# Side-chain swaps in a minibinder for the PR-1-like protein of Rhizodiscina lignyota

The starting design is a 64-residue minibinder that lays its third strand alongside a strand of the target, the PR-1-like protein of Rhizodiscina lignyota. All structures, and all verdicts on whether a swap helps or harms binding, are computed rather than measured.

Target sequence: MALLFSTLVVAVPTETRPEMAKRTTGPSCADSSDIKDVITNVHNAHRVYHQAGDVTWNDTLASFAQNWVNKCVFQHSGGPYGENLYAVMPGPTNDWPSATKDGLDAWVYEVKDYSYDSPGFSETTGHYTQYVWKASHQVGCAWNTVDCSGQAIFLCEYWPVGNVEGEYQDNVLPPK

Starting design: MKFEVVEIEDNSVTIKVDKEEFDEVIEKLKELVDKYGIKAIIQTDDGKYYIKVNLAPEDADLLK

Backbone model:
């Protein structure tokens, strides 16, 4: 790729690194008050609209999410918490609060496919139902802080766990 | 490389990918990002992977 010096002239971003190419590492959400505020405020705006109480940030959940997402495996952890996963490729270069909001919005937009008259699991609504799960009170999230093959991976952990079979009617409520 | 097209919009295609194919699809997506500047949004539900790519439907063969 020696050809690219003239191509690289416009690519002097603050995140410029040696050519290892796999460039989308996020900030520590736990150490980023603006990102934590986006996570909690955006959740809680939708949760109150869906008759659920607020979630609050929990550092134990965030540490769990951080450790898991840094394994660069886009799978649920199998851990004891509820989980929502999201990834983009490529990740953003610098506007992580906006990228975080985009992930949160993608999850809650699944409400368009949910039927309150037929409560339950669906492949296309599972992120929404965990997002607004009434019994869940705490959240902690992370972006990968290591390179994950060009993916920016976002994971939120919820406690108590949502998406429990048989409990959707009581935990996923229509907008007021 | 195997995938199923599950949603079509004006300038994006959503594919469903089984777990066994996911790593190969991610490597292909990286090539397309590098070559064409595409963007992908990736979600998972019930052990399936849903990938929305900003490609027109007629260009979905680039994923193969």

Residues numbered above 64 belong to the target, and lower numbers are the binder's unless marked otherwise. Binder Ala40 and Ile42 make backbone hydrogen bonds with target Met89 and Ala87. Phe22, Ile42, Thr44 and Tyr49 gather around Phe74, while the first helix also reaches Met89, Pro90 and Gln151. Beyond the paired strands, Asp45, Asp46 and Tyr50 meet the target loop carrying Phe121 and Glu123.

Each step starts from the best design so far and is compared with it.

## Alanine 40 to tryptophan

Ala40, in the third strand, pairs with the backbone of Met89. For the tryptophan variant, predicted binding deteriorates sharply. No reliable pose emerges, perhaps because the large indole ring cannot fit where the strands meet. Alanine stays.

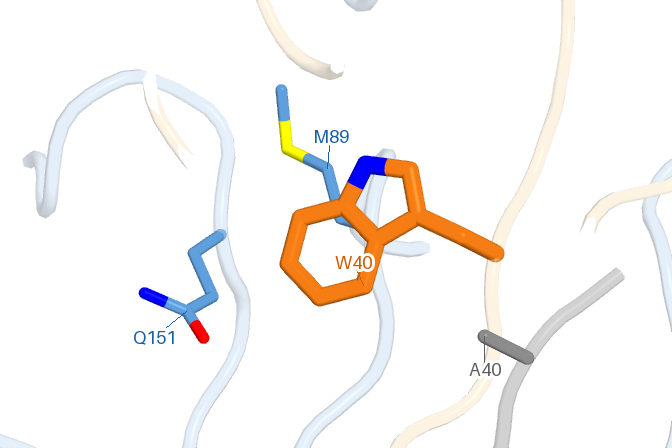
Alanine 40 to tryptophan near Met89 and Gln151, with the old side chain gray, the new one orange and target residues blue. Dashes in these pictures mark polar contacts in a single prediction; the text follows the consensus of the predictions, so the two can differ.

## Glutamine 43 to leucine

Gln43, on the same strand, only grazes Phe74, Tyr86, Ala106, Trp107, Glu110 and His127. The swap greatly stabilizes the modeled complex and is carried forward. Leu43 packs against Tyr86 and His127, and Tyr50 now also rests against Glu123. This partly aromatic hollow probably suits a hydrocarbon side chain better than an amide, which gives up water without finding a steady partner.

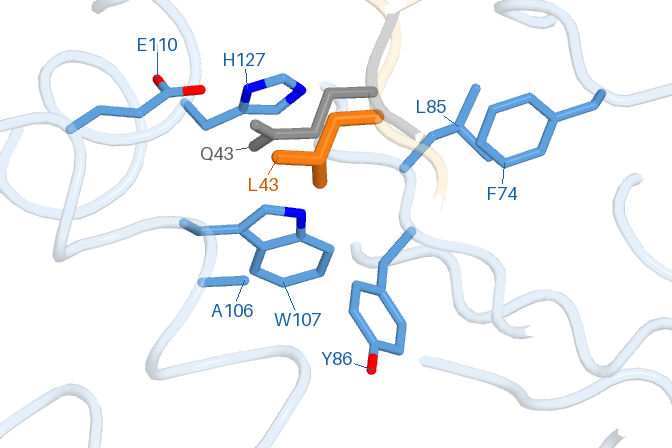
Glutamine 43 to leucine among target Tyr86, Ala106, Trp107, Glu110 and His127.

## Alanine 40 to lysine, aspartate 45 to phenylalanine, asparagine 54 to glutamate

Ala40 holds its backbone bond to Met89. Asp45 lies against Phe121, Glu123 and His127, hydrogen-bonds to the Gly126 backbone and sits near the like-charged Glu110. Asn54, in a loop, has no lasting contact.

Predicted binding with these swaps worsens greatly, and they are dropped. The variant has no dependable pose. Crowding at position 40 would fit the tryptophan result, but losing the Asp45 contacts could matter as much.

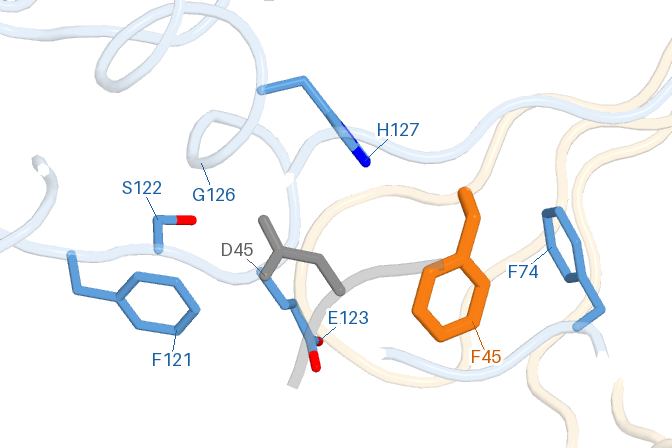
Aspartate 45 to phenylalanine near target Phe121, Glu123, Gly126 and His127, with the variant laid onto the earlier design's pose.

## Isoleucine 41 to glutamate

Ile41, in the third strand, touches Tyr86 and the target's Phe5. Following this swap, the binder is predicted to bind much more strongly, and it becomes the best design so far.

Glu41 both packs against Tyr86 and hydrogen-bonds to it, despite the nearby negative charge of Asp102. The pose also shifts: Asp45 leaves Gly126 and His127 but escapes its unfavorable approach to Glu110. The gain may come from the new hydrogen bond, the reseating or both.

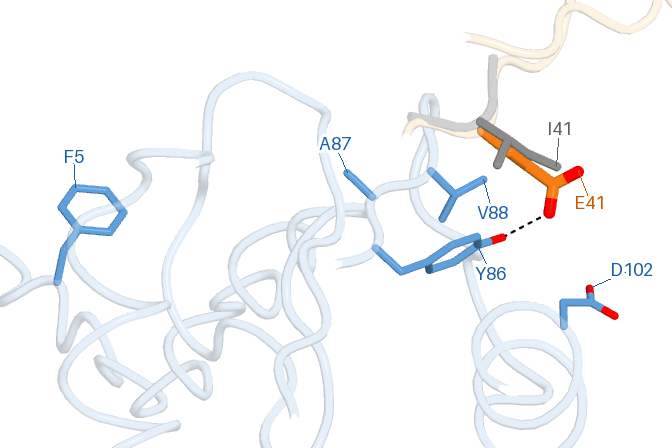
Isoleucine 41 to glutamate beside target Phe5, Tyr86 and Asp102.

## Lysine 16 to valine, glutamate 41 to leucine, threonine 44 to valine

Lys16, in the second strand, forms a salt bridge with Glu123, and Glu41 bonds to Tyr86. Thr44 touches Phe74 and Leu85 and makes a backbone hydrogen bond to His127. In the model, this variant engages the target far less strongly than the best design so far, and it is set aside.

Val44 keeps the threonine's contacts, but Val16 loses the salt bridge and Leu41 trades Tyr86 for Val88. Asp45 also leaves Phe121. The missing polar links are plausible causes, though neither is isolated.

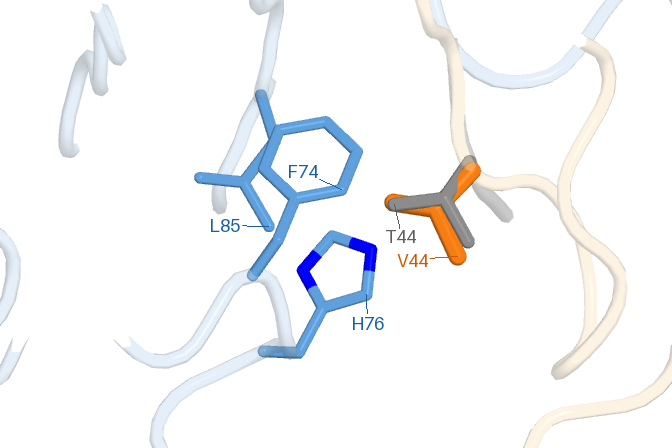
Threonine 44 to valine beside target Phe74, His76 and Leu85.

## Phenylalanine 22 to histidine, leucine 43 to glutamate, lysine 48 to phenylalanine

Phe22, in the first helix, rests on Phe74. Leu43 contacts Tyr86, Ala106 and His127, and Lys48, in the fourth strand, lies along Glu123. Modeling suggests that the three swaps greatly loosen binding, so none is kept. No trustworthy pose remains to inspect, but making two hydrophobic contacts polar at once is likely to be costly.

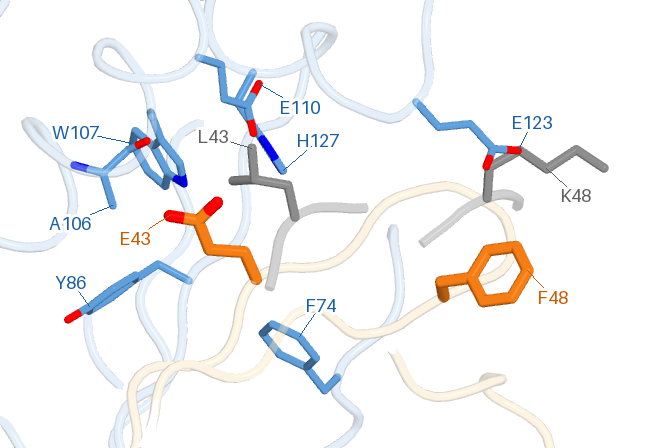
Leucine 43 to glutamate and lysine 48 to phenylalanine, with target Tyr86, Glu110, Glu123 and His127.

## Isoleucine 38 to tyrosine, glutamate 41 to methionine, tyrosine 50 to threonine

Loop residue Ile38 brushes Met89 and Pro90, and Glu41 bonds to Tyr86. Tyr50, in the fourth strand, hydrogen-bonds to Glu123 and packs against it and Thr124. For this variant, binding probably deteriorates a great deal, and the swaps are discarded.

Tyr38 remains marginal, Met41 touches Tyr86 without a hydrogen bond, and the shorter Thr50 loses steady contact. Lys39 gains Pro90, but the Lys16 salt bridge disappears. Again, lost polar links to Tyr86 and Glu123 may be responsible.

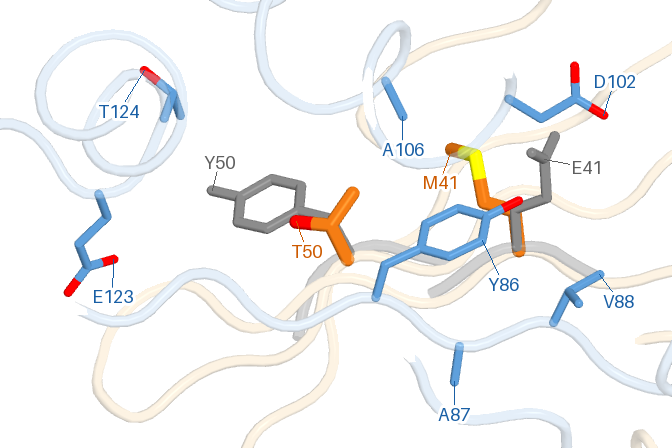
Glutamate 41 to methionine and tyrosine 50 to threonine, with target Tyr86, Asp102, Glu123 and Thr124.

## Glutamate 9 to phenylalanine

Glu9, in the first strand, makes only glancing contact with Tyr109. The swap leaves the predicted stability of the complex about unchanged and is not adopted. Phe9 finds no steady partner, and a new salt bridge between Glu7 and Lys112 brings no evident net benefit.

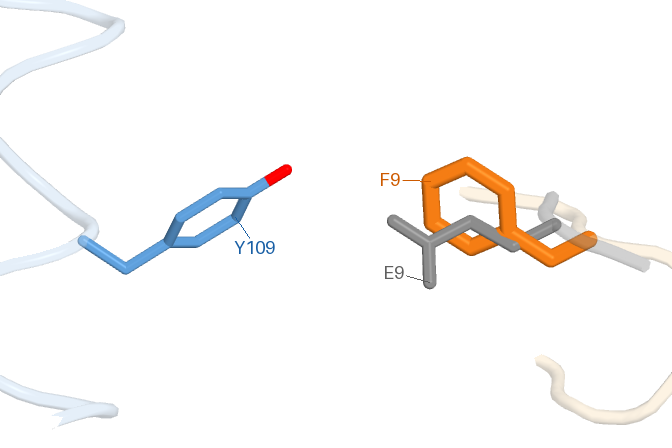
Glutamate 9 to phenylalanine near target Tyr109.

## Valine 33 to isoleucine, lysine 39 to arginine, alanine 56 to lysine

Val33, in the first helix, sits against Met89 and Pro90. Of the two loop residues, Lys39 touches Val88 and Ala56 has no steady partner. Predicted binding with this set improves, and all three swaps are carried forward.

Ile33 keeps both contacts, while Arg39 retains Val88 and adds a salt bridge to Asp102. Lys56 stays clear of the target. Along the helix, Ile26 gains Gln151 and Lys30 moves from Met89 to Ser149. Arginine's positive charge might also ease the repulsion between Glu41 and Asp102, but the credit cannot be divided among the swaps.

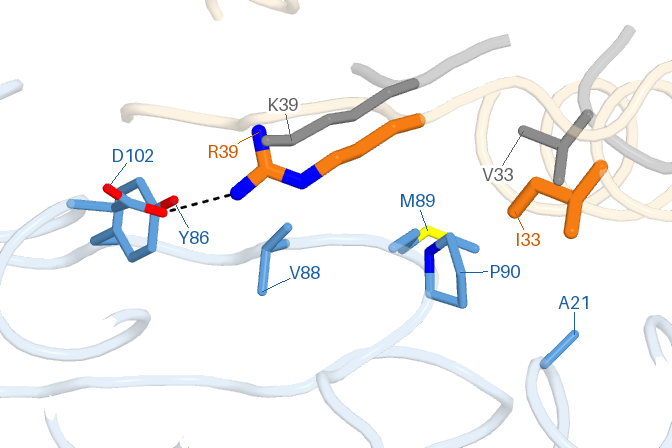
Lysine 39 to arginine and valine 33 to isoleucine, with target Val88, Met89, Pro90 and Asp102.

## Aspartate 10 to glutamate

Asp10 occupies a loop with no lasting target contact. Following the swap, the binder is expected to bind about as strongly as before. Glu10 keeps the charge and likewise finds no partner, so aspartate stays.

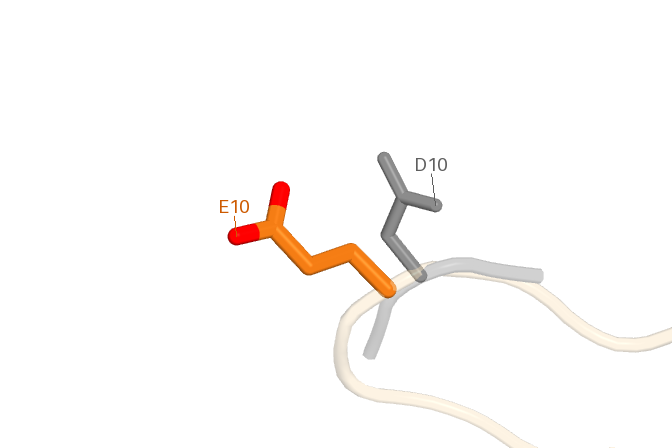
Aspartate 10 to glutamate, with no target residue close enough to draw.

## Lysine 19 to proline, isoleucine 42 to phenylalanine, leucine 43 to glutamate

Lys19, in the first helix, hydrogen-bonds to Gln75. Ile42 packs against Phe74 and Ala87, and Leu43 against Tyr86 and His127. The variant is predicted to engage the target much less strongly than the best design so far and goes no further.

Pro19 loses the hydrogen bond, while Phe42 keeps its contacts and spreads onto Val88 and Met89. Glu43 gives up the leucine's packing and brings a negative charge near Glu110. Packing around Phe121 and Glu123 also thins. Repulsion at position 43 is a reasonable suspect, though proline in a helix or the bulkier Phe42 may contribute.

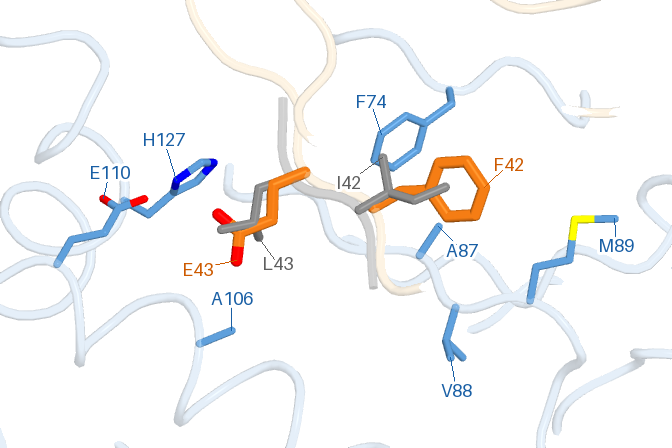
Isoleucine 42 to phenylalanine and leucine 43 to glutamate, with target Phe74, Ala87, Met89, Glu110 and His127.

## Leucine 55 to methionine

Leu55 lies in a loop, without a steady target partner. The modeled complex suggests that methionine does not appreciably change binding. Met55 is also off the interface, and the swap is not retained.

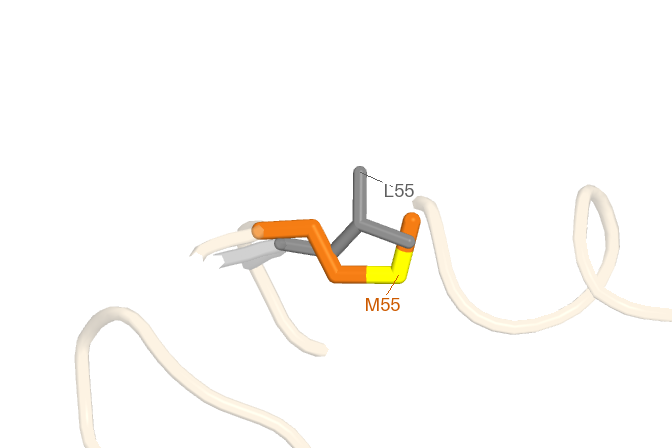
Leucine 55 to methionine, with no target residue within drawing range.

## Lysine 48 to methionine

Lys48 rests against Glu123. For the methionine variant, binding probably persists much as it was, and lysine remains. Met48 makes the same contact, although Leu43 slips off His127. A long side chain appears sufficient here, with or without a charge.

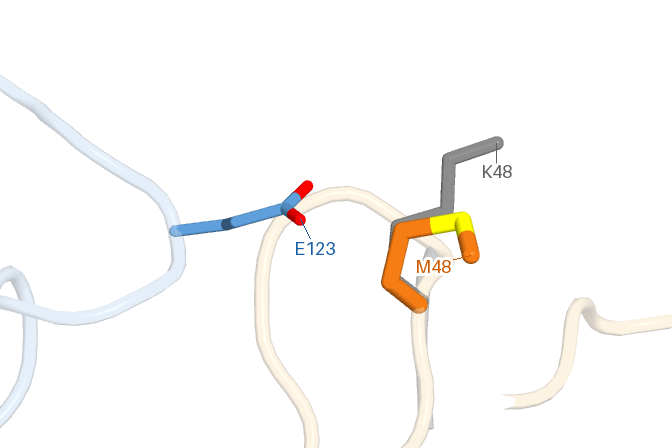
Lysine 48 to methionine beside target Glu123.

## Isoleucine 33 to lysine

Ile33 covers Met89 and Pro90. The swap destabilizes the predicted complex and is dropped. Lys33 touches only Pro90. Ile26 loses Met89 and Gln151, and Lys30 shifts from Ser149 back to Met89. A branched hydrophobic residue probably seats the helix on this nonpolar patch better than a flexible, charged one.

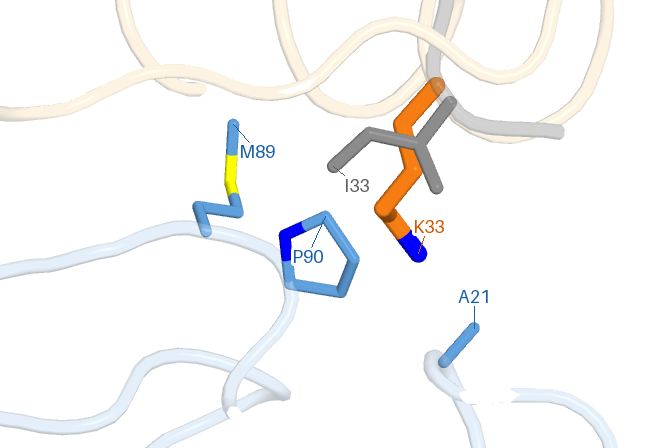
Isoleucine 33 to lysine near target Met89 and Pro90.

## Aspartate 34 to lysine

Asp34, next along the helix, has no regular contact with the target. Predicted binding with lysine holds roughly steady, and the swap is not taken up. Lys34 has no partner either. Ile26 loses Gln151, which suggests that this contact matters little alone.

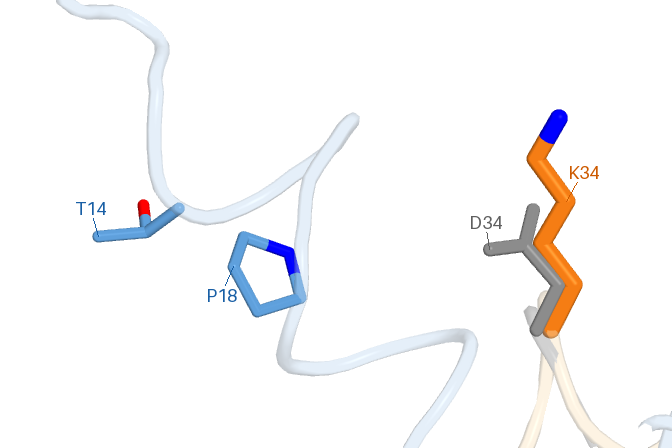
Aspartate 34 to lysine, with the target's Thr14 and Pro18.

## Isoleucine 42 to valine

Ile42 pairs with the Ala87 backbone and packs against Ala87 and Phe74. Following the swap, the binder is predicted to bind more weakly, so isoleucine stays. Val42 keeps the backbone bond and Phe74 but no longer packs against Ala87. On the helix, Leu29 loses Met89, and Ile26 and Lys30 lose Gln151 and Ser149. Removing one carbon seems to leave this spot underfilled.

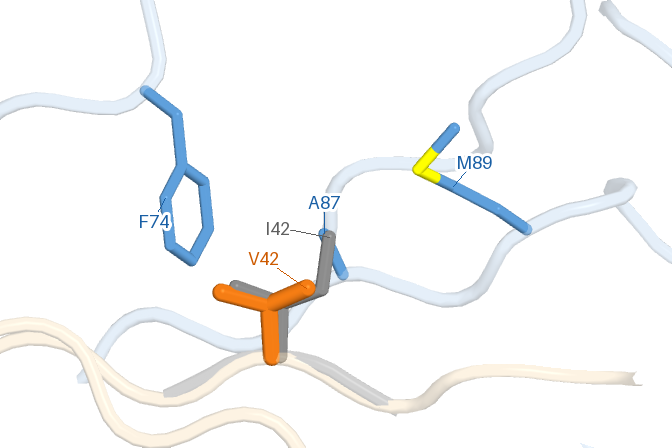
Isoleucine 42 to valine among target Phe74, Ala87 and Met89.

## Lysine 16 to serine, arginine 39 to glutamine, aspartate 46 to serine

Lys16 and Arg39 form salt bridges with Glu123 and Asp102, respectively. Loop residue Asp46 touches Phe121, close to the like-charged Glu123. The variant is computed to engage the target less strongly than the best design so far and is set aside.

Ser16 loses contact, Gln39 rests on Val88 and Pro90, and Ser46 lies against Glu123 as Asp45 leaves it. The like-charge pairings at positions 41 and 46 disappear, but that relief probably fails to repay the loss of both salt bridges.

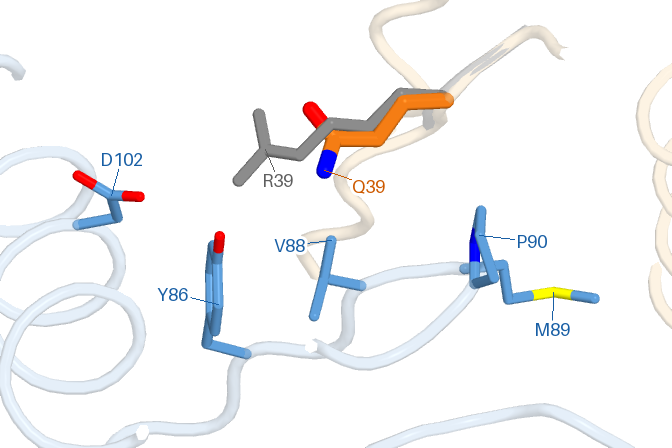
Arginine 39 to glutamine near target Val88, Pro90 and Asp102.

## Leucine 43 to glutamine

Leu43 packs against Tyr86 and His127, and this swap restores the starting residue. The modeled complex suggests that it loosens binding, so leucine is kept. Gln43 touches Ala106 and His127 but not Tyr86, while Ile42 gains Met89 and Ile26 loses Gln151. The apparent preference for a nonpolar residue here thus survives the intervening swaps.

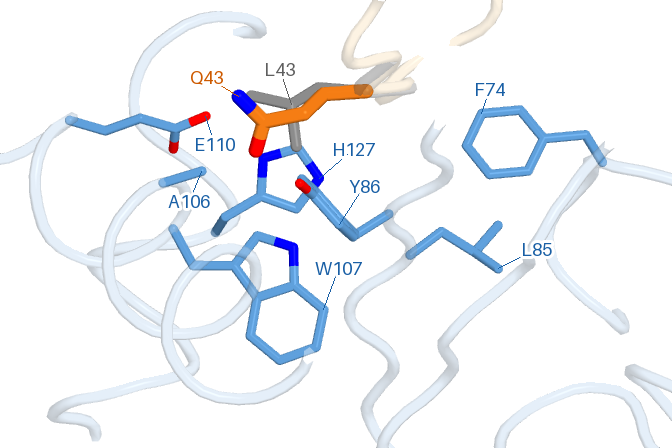
Leucine 43 to glutamine among target Tyr86, Ala106, Trp107 and His127.

## Lysine 19 to glutamate

Lys19 hydrogen-bonds to Gln75. For the glutamate variant, predicted binding is essentially unchanged, and lysine stays. Glu19 also bonds to Gln75, whose amide can both donate and accept hydrogen bonds, which likely explains the tolerance of either charge.

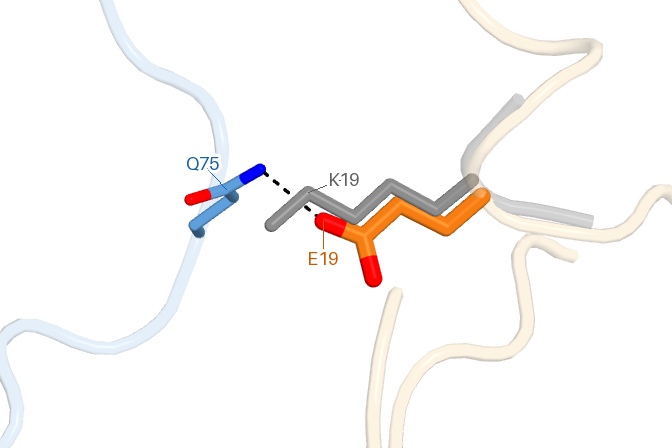
Lysine 19 to glutamate beside target Gln75.

## The final design

The best design overall carries five swaps: valine 33 to isoleucine, lysine 39 to arginine, isoleucine 41 to glutamate, glutamine 43 to leucine and alanine 56 to lysine. It is predicted to bind far better than the starting design, and its interface is modeled with confidence.

Final design: MKFEVVEIEDNSVTIKVDKEEFDEVIEKLKELIDKYGIRAEILTDDGKYYIKVNLKPEDADLLK

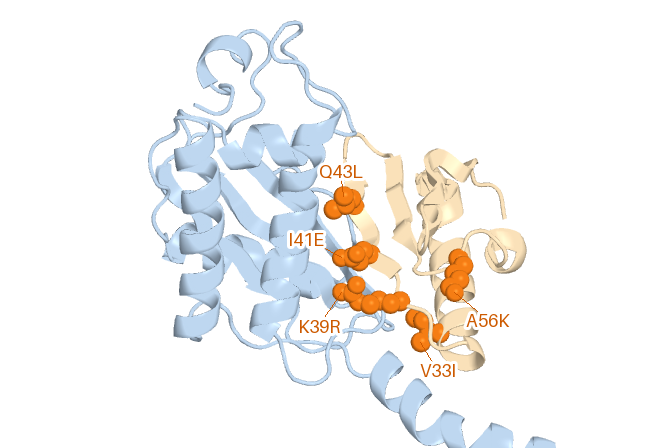
The whole final complex, with the target pale blue, the binder pale orange and side chains that differ from the start as orange spheres.

## What this target wants from a binder

The predictions favor a strand paired with target Ala87 and Met89, with side chains matched to each neighbor: a small residue at 40, glutamate at 41 to bond with Tyr86, isoleucine over valine at 42, and leucine at 43 against Tyr86 and His127. Phe22, Thr44 and Tyr49 complete the cluster around Phe74, and a branched hydrophobic residue at 33 covers Met89 and Pro90.

Around this core, the favored designs meet the target's acids with Arg39 at Asp102, and with Lys16 and Tyr50 at Glu123, although these positions were only varied alongside others. Position 19 accepts lysine or glutamate, position 48 accepts lysine or methionine, and the swaps tried at 9, 10, 34 and 55 make little difference.

The predictions argue against bulk at 40, glutamine at 43 and lysine at 33. Less directly, they also disfavor an acid at 43, near Glu110, and the loss of the polar links to Tyr86, Asp102 and Glu123.